# A nanobody against thioredoxin

Our target is bacterial thioredoxin: MATLAQLLAGDQPVLVDFSAEWCGPCQMLAPVLKEIAREFSGRLTVITIDVDNPKNQTFAASQGVRSVPTLVLFHRGTPVWRATGYRPAAQLSRELRQQLSAIEHVAQE

Our starting nanobody, numbered sequentially along its chain: EVQLVESGGGLVQTGDSLRLSCAASGSSFTFTYMAWFRQAPGKQRELVARVSSDGSTEYADFAKVRFTISRDTAKQTVYLQMSSLRPEDTAVYYCAVATDYQSYWGQGTQVTVSS

The predicted pose of the binder on its target:
């Protein structure tokens, strides 16, 4: 299995959802992220990280995660976009299209 | 942005009591709940107790008899009164608050219960 670090360092961007089971807005965001994963299949990997699990807490802290849900988009190991709080699928899709377009332009240079 | 400051932790002996407090600042939002969580080394962070905006409370099974959560709505402060402490209560205790859109936690306060 690929480690989290290997996944984040790859060429395909990764959207990391920092989440907790007790978090109501995180529960509302879960179906939104399923829709995003379907829409951006082949362009984006979506993963969810449980911030209450001790194995994830150093990573979450390293990303400055102080609240949930927090979304961080990674490209080649580098965070390139972040957002906090629930948002509907149409909004998140628009935000991600902008970021993926920006990544693709930089890659062509 | 919400900031949370926990206090009241420390080293105590089996059978002792402690009172934890947590003040929330930097927010104009009404919280849907305020809560305490705890995490022992290598373990999942777990709910201890929660108090909702309507005053209703929820406790984990281990806390139902020995711990009491309360809040001071005017000060946006939540408290956890812990009684009859046992070594297995040793953990970092985290304050948490939630809005309709986001949930936050503090840095935590260490509680260590010696036998």

The structures and binding effects here are all computed predictions, and none has been measured.

## CDR3 beside the target's W22 and V68

We begin with S103G in the binder's CDR3, where serine rests against the target's W22 and shares a backbone hydrogen bond with its V68. For this variant, we'd expect stronger binding than the starting design's. Glycine keeps the bond and gives up the packing, perhaps letting the loop settle more comfortably. This becomes our template, the best design so far.

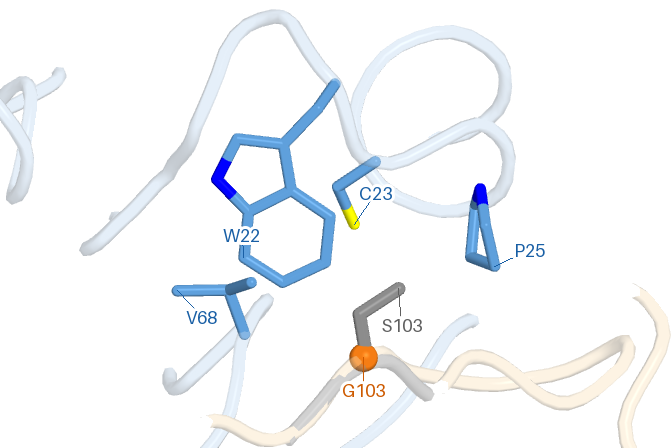
S103G near target W22 and V68, with the old side chain gray, the new one orange and target residues blue. Only one of the repeated predictions is pictured each time, with dashes for its possible hydrogen bonds; the description keeps to bonds found in a majority of the models.

Next door, Q102A replaces a glutamine that hydrogen-bonds to the target's S67 and G85 backbone. This one is predicted to be tighter than the template. Alanine only grazes target P25, V68, P69 and G85, while the binder's Y101 gains contacts with T84 and G85. A small residue seems to fit better here, and we keep it.

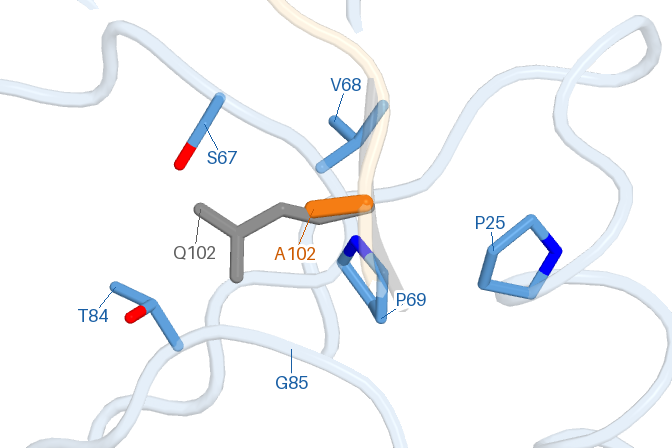
Q102A among target S67, V68, P69 and G85.

G103S puts serine back where glycine bonds only to the target's V68 backbone. The modelled interface binds worse. Serine touches W22 again, but binder Y33 loses its hydrogen bond to W22, and binder Y101 leaves T84. Even a small side chain may disturb the fit.

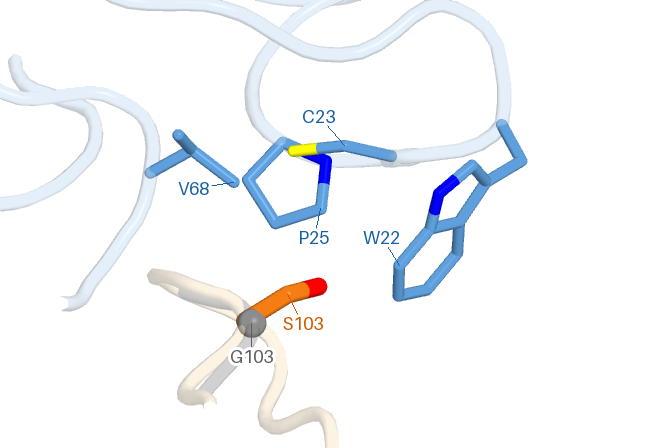
G103S beside target W22 and V68.

Y104L changes a CDR3 tyrosine lying against the target's S67. The binder is predicted to bind less avidly than the template. Leucine still touches S67, but binder Y33 and Y101 lose contacts. The site may prefer a flat ring or a polar group, and leucine offers neither.

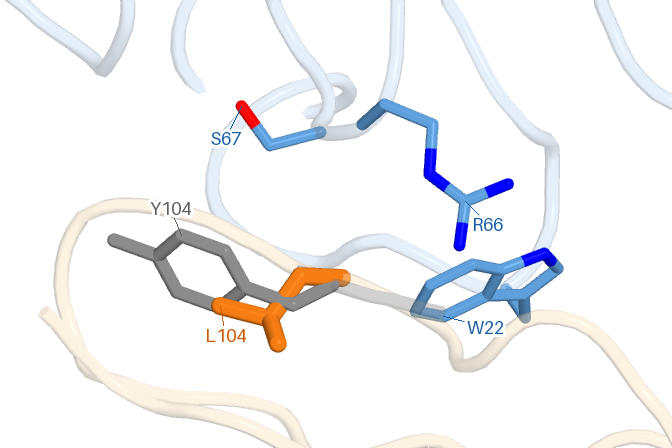
Y104L beside target R66 and S67.

## CDR1 and CDR3 along the W22 and T84–Y86 surfaces

In CDR1, Y33V replaces a tyrosine that leans on the target's W22 and hydrogen-bonds to its backbone. We'd expect weaker binding than the template's. Valine makes no lasting contact, presumably because it is too short and has no hydroxyl.

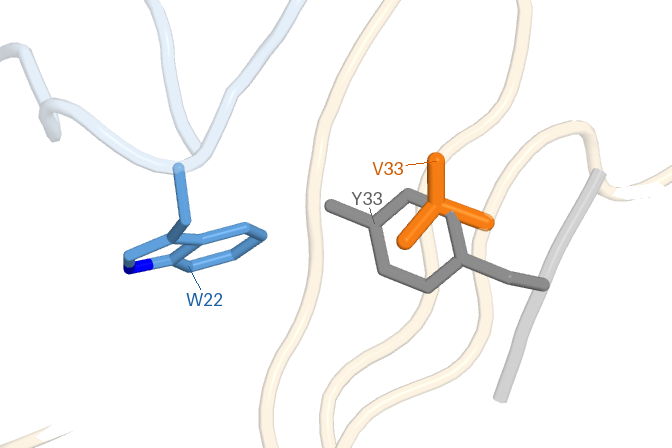
Y33V near target W22.

Y33N/G103R changes that same tyrosine along with the glycine bonded to target V68. In predicted binding, the pair is indistinguishable from the template. Asparagine loses touch with the target, while arginine keeps the V68 bond, hydrogen-bonds to the W22 backbone and forms a salt bridge with D52. Gains may offset losses, though we can't separate the mutations. The template stays.

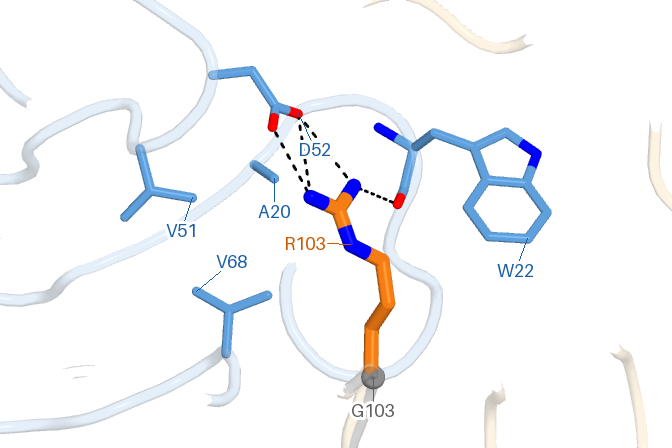
G103R with target W22, D52 and V68.

Now consider Y101D. This CDR3 tyrosine lies on the target's T84 and G85, hydrogen-bonds to the T84 backbone and pairs backbone to backbone with Y86. The predicted interface binds no differently. Aspartate keeps only the Y86 bond, suggesting that the ring's contacts are dispensable.

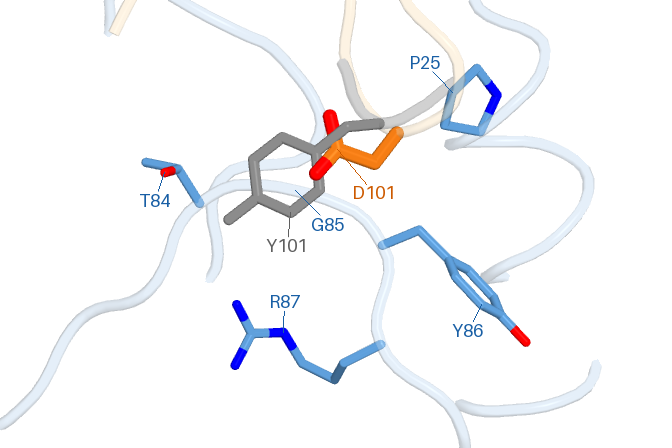
Y101D beside target T84, G85 and Y86.

Y33K/G103A again changes the tyrosine on target W22 and the glycine at target V68. The binder is expected to bind just as before. Lysine finds no steady partner, while alanine keeps the V68 bond and touches W22. Alanine may partly stand in for the missing ring, so we keep the template without concluding that either mutation is harmless alone.

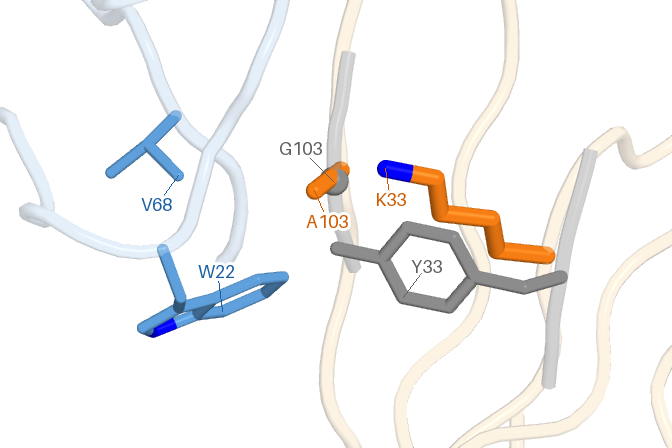
G103A and Y33K with target W22 and V68.

G103Y puts a large ring on the position whose backbone meets target V68. We'd expect weaker binding than the template's. The tyrosine keeps that bond and reaches target W22, C23 and P25, but binder Y33 stops packing against W22 and binder Y101 leaves T84. The added contacts seem to come at the neighbors' expense.

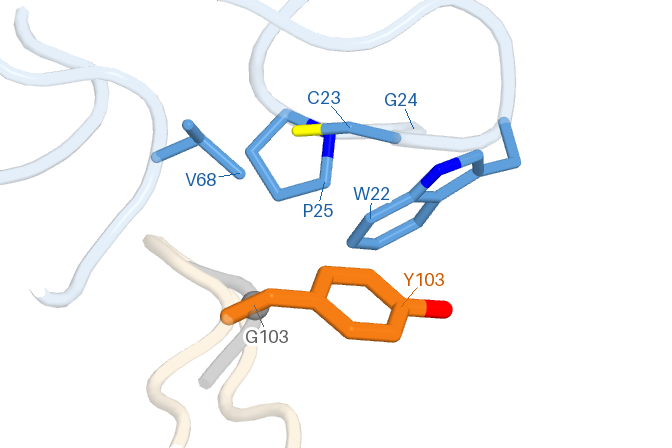
G103Y with target W22, C23, P25 and V68.

Y101S removes the ring that covers target T84 and G85. Its computed binding is on par with the template's. Serine retains the backbone bond to Y86, which again appears to be enough.

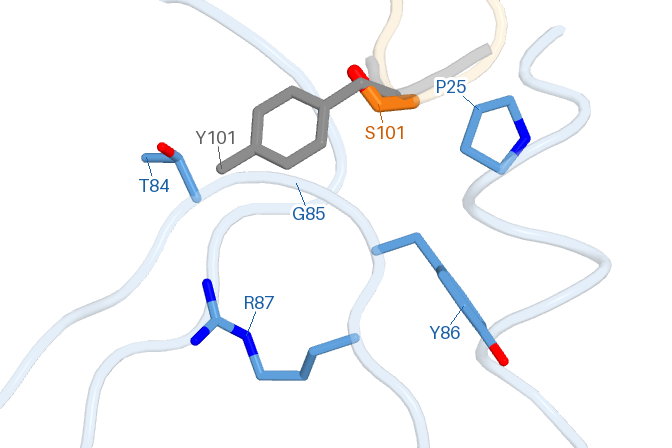
Y101S beside target T84, G85 and Y86.

## CDR3 from the target's S67 to P25

V97L/Y104H changes a CDR3 valine with no steady target contact and the tyrosine resting on target S67. The modelled interface binds better than the template's. Leucine also stays clear of the target, while histidine hydrogen-bonds to S67. Binder W105 gains a backbone bond to R66, although binder Y33 no longer packs against W22. A polar ring plausibly suits the serine, but leucine could be helping to shape the loop. Both mutations enter the template.

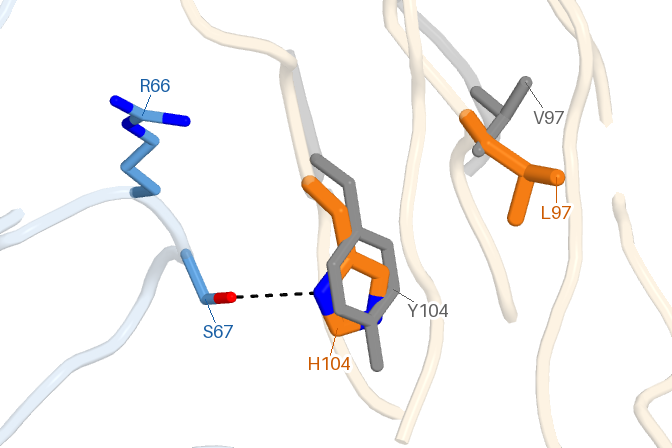
Y104H and V97L with target R66 and S67.

Y101F/A102W alters the tyrosine on target T84 and G85 and the alanine skimming P25, V68, P69 and G85. The binder is predicted to bind less avidly than our new template. Phenylalanine keeps only the Y86 backbone bond, and tryptophan finds no firm contact. Since position 101 has tolerated change, we might suspect the bulk at 102, though it isn't tested alone.

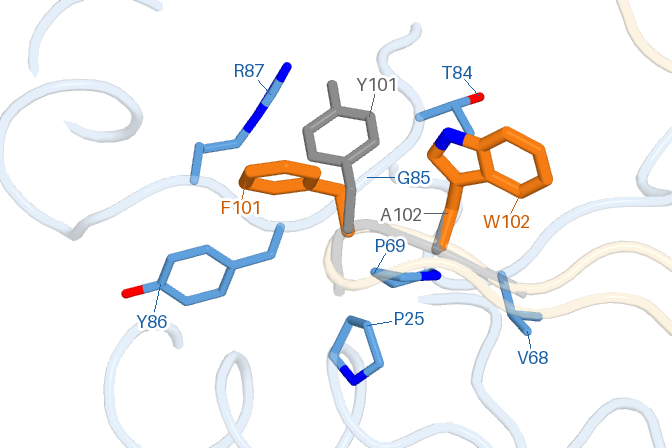
Y101F and A102W with target P69, T84, G85 and Y86.

T99W replaces a CDR3 threonine that just brushes target P25. Here we'd expect far weaker binding. Tryptophan makes no better contact, binder Y101 leaves T84, and the binder's framework Q39 loses its bond to the D52 backbone. The local contacts don't explain so large a drop, but the ring may distort the loop.

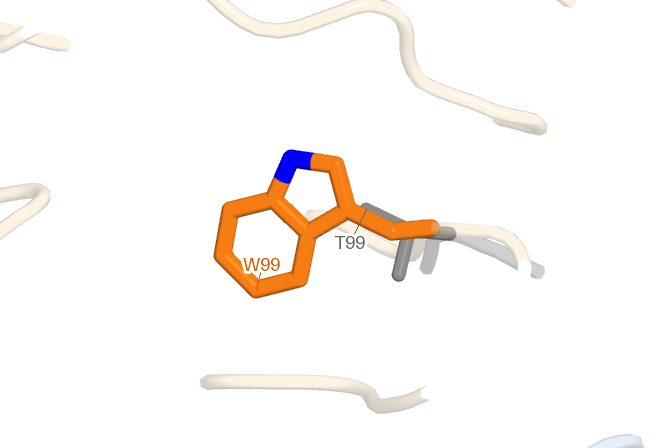
T99W, with no target residue close enough to draw.

D100S changes the neighboring aspartate, also at the fringe of target P25. Its predicted binding is indistinguishable from the template's. Serine stays just as peripheral, and although binder Y101 loses T84, the negative charge seems to matter little.

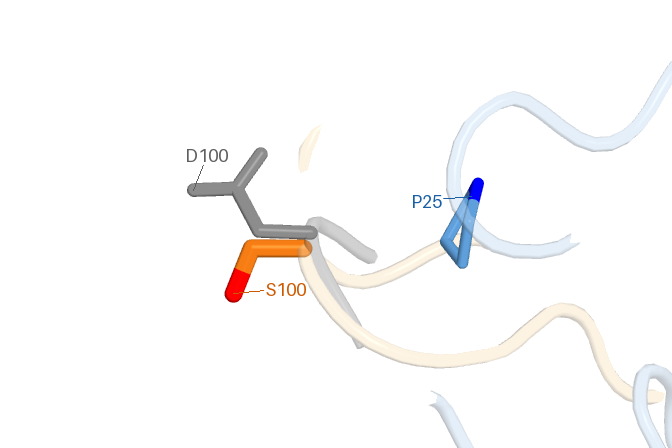
D100S near target P25.

## CDR3 across the target's C23, V68 and G85

G103D adds a charge at the glycine bonded to target V68. The predicted interface binds worse. Aspartate keeps the bond and touches C23, but binder Y33 loses its W22 hydrogen bond and binder Y101 leaves T84. A carboxylate is probably awkward in these largely nonpolar surroundings.

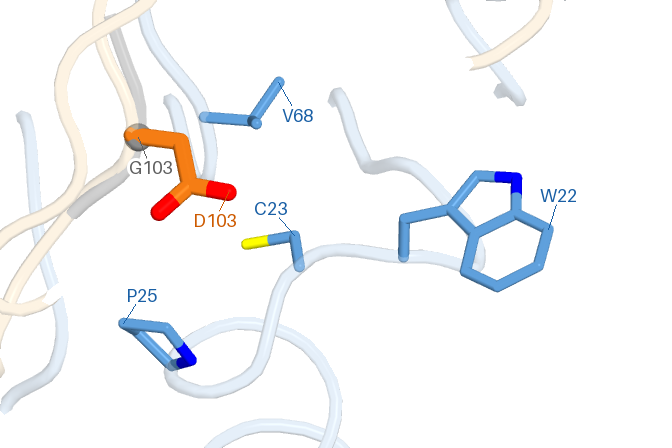
G103D with target W22, C23 and V68.

A102H enlarges the alanine that lightly touches target P25, V68, P69 and G85. The binder is expected to bind far less avidly. Histidine settles on T84 and G85, and binder Y101 loses both. Since losing those contacts was tolerated before, crowding at 102 is the likelier cause.

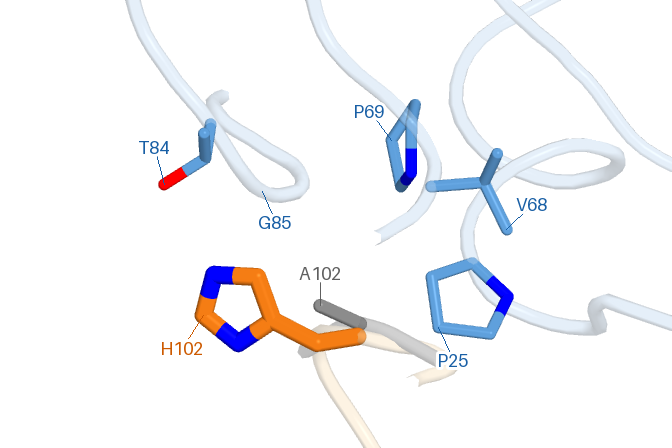
A102H with target P69, T84 and G85.

We return to G103Y, replacing the glycine at target V68 in a template that now carries V97L/Y104H. We'd expect much weaker binding. Tyrosine again reaches W22, C23 and P25, but the binder's framework Q39 and Q44 lose their hydrogen bonds to target D52 and D50. The ring may be shifting the whole binder.

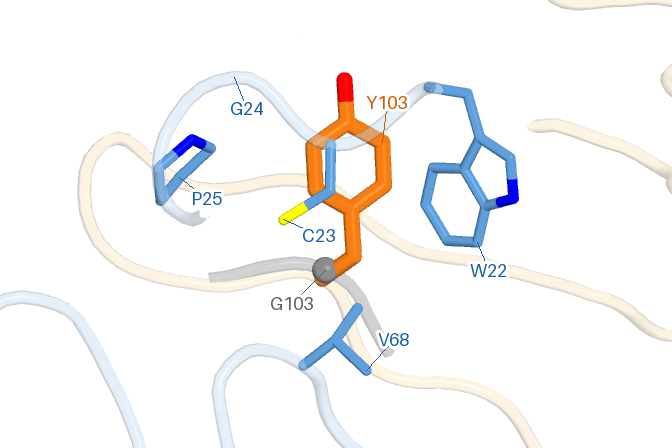
G103Y with target W22, C23, P25 and V68.

Y101N/G103Y combines that mutation at the V68 contact with removal of the ring on target T84 and G85. This is predicted to be far looser than the template. The backbone bonds to Y86 and V68 survive, and the new tyrosine touches W22. However, binder Y33 and W105 lose their hold on W22, and binder Q39 loses D52. Shrinking 101 apparently doesn't rescue tyrosine at 103.

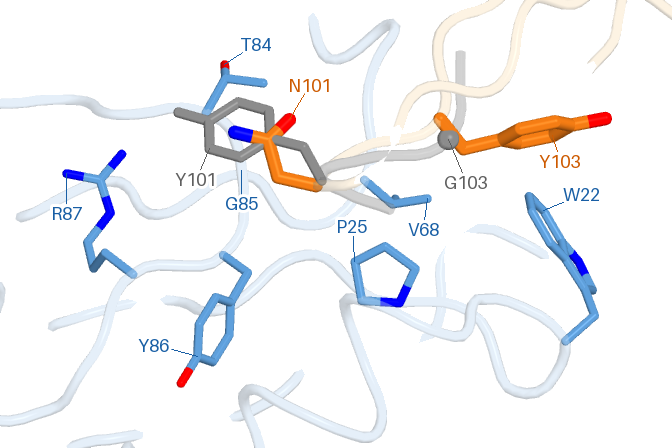
Y101N and G103Y with target W22, V68, T84 and Y86.

Y101I swaps the tyrosine on target T84 and G85 for a branched, nonpolar residue. The modelled interface binds no differently. Isoleucine, like aspartate and serine, keeps just the Y86 backbone bond, which seems to be this position's main contribution.

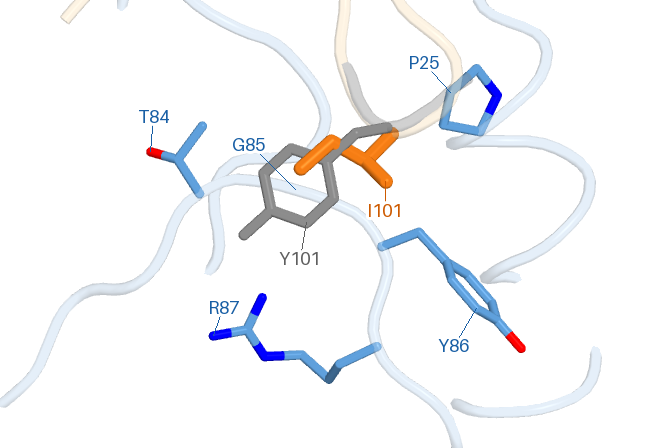
Y101I beside target T84, G85 and Y86.

## The whole interface

Our best design carries V97L/Q102A/S103G/Y104H. Its interface is modelled with confidence, and it is predicted to bind far better than the starting nanobody: EVQLVESGGGLVQTGDSLRLSCAASGSSFTFTYMAWFRQAPGKQRELVARVSSDGSTEYADFAKVRFTISRDTAKQTVYLQMSSLRPEDTAVYYCALATDYAGHWGQGTQVTVSS

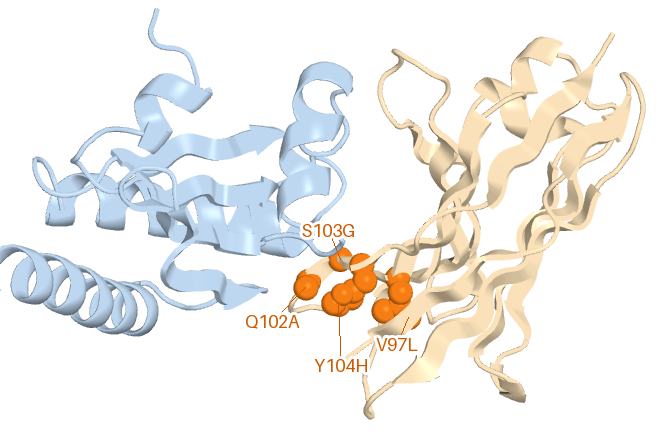
The final complex, with the target pale blue, the binder pale orange and the changed side chains as orange spheres.

So what does this thioredoxin want? The predictions favor a CDR3 that lies close, with binder positions 101, 103 and 105 bonding backbone to backbone with target Y86, V68 and R66. That goes with alanine at 102 and glycine at 103. At 104 they favor a ring, best of all histidine bonded to target S67, tested only together with leucine at 97. Position 101 accepts varied side chains, and 100 accepts serine.

Around that loop, binder Y33 hydrogen-bonds to target W22, and the aromatic F37 and W105 pack against it. The polar Q39, Q44 and R45 hold the target's D50–D52 stretch, with R45 forming a salt bridge to D52. These framework residues were never varied, so their importance is inferred from contacts.

The predictions argue against bulk at binder positions 99 and 102, leucine at 104, and valine at 33. At 103, serine, aspartate and tyrosine all fare worse, while alanine and arginine only break even alongside a change at 33. Here, a close fit seems to count for more than extra side-chain contacts.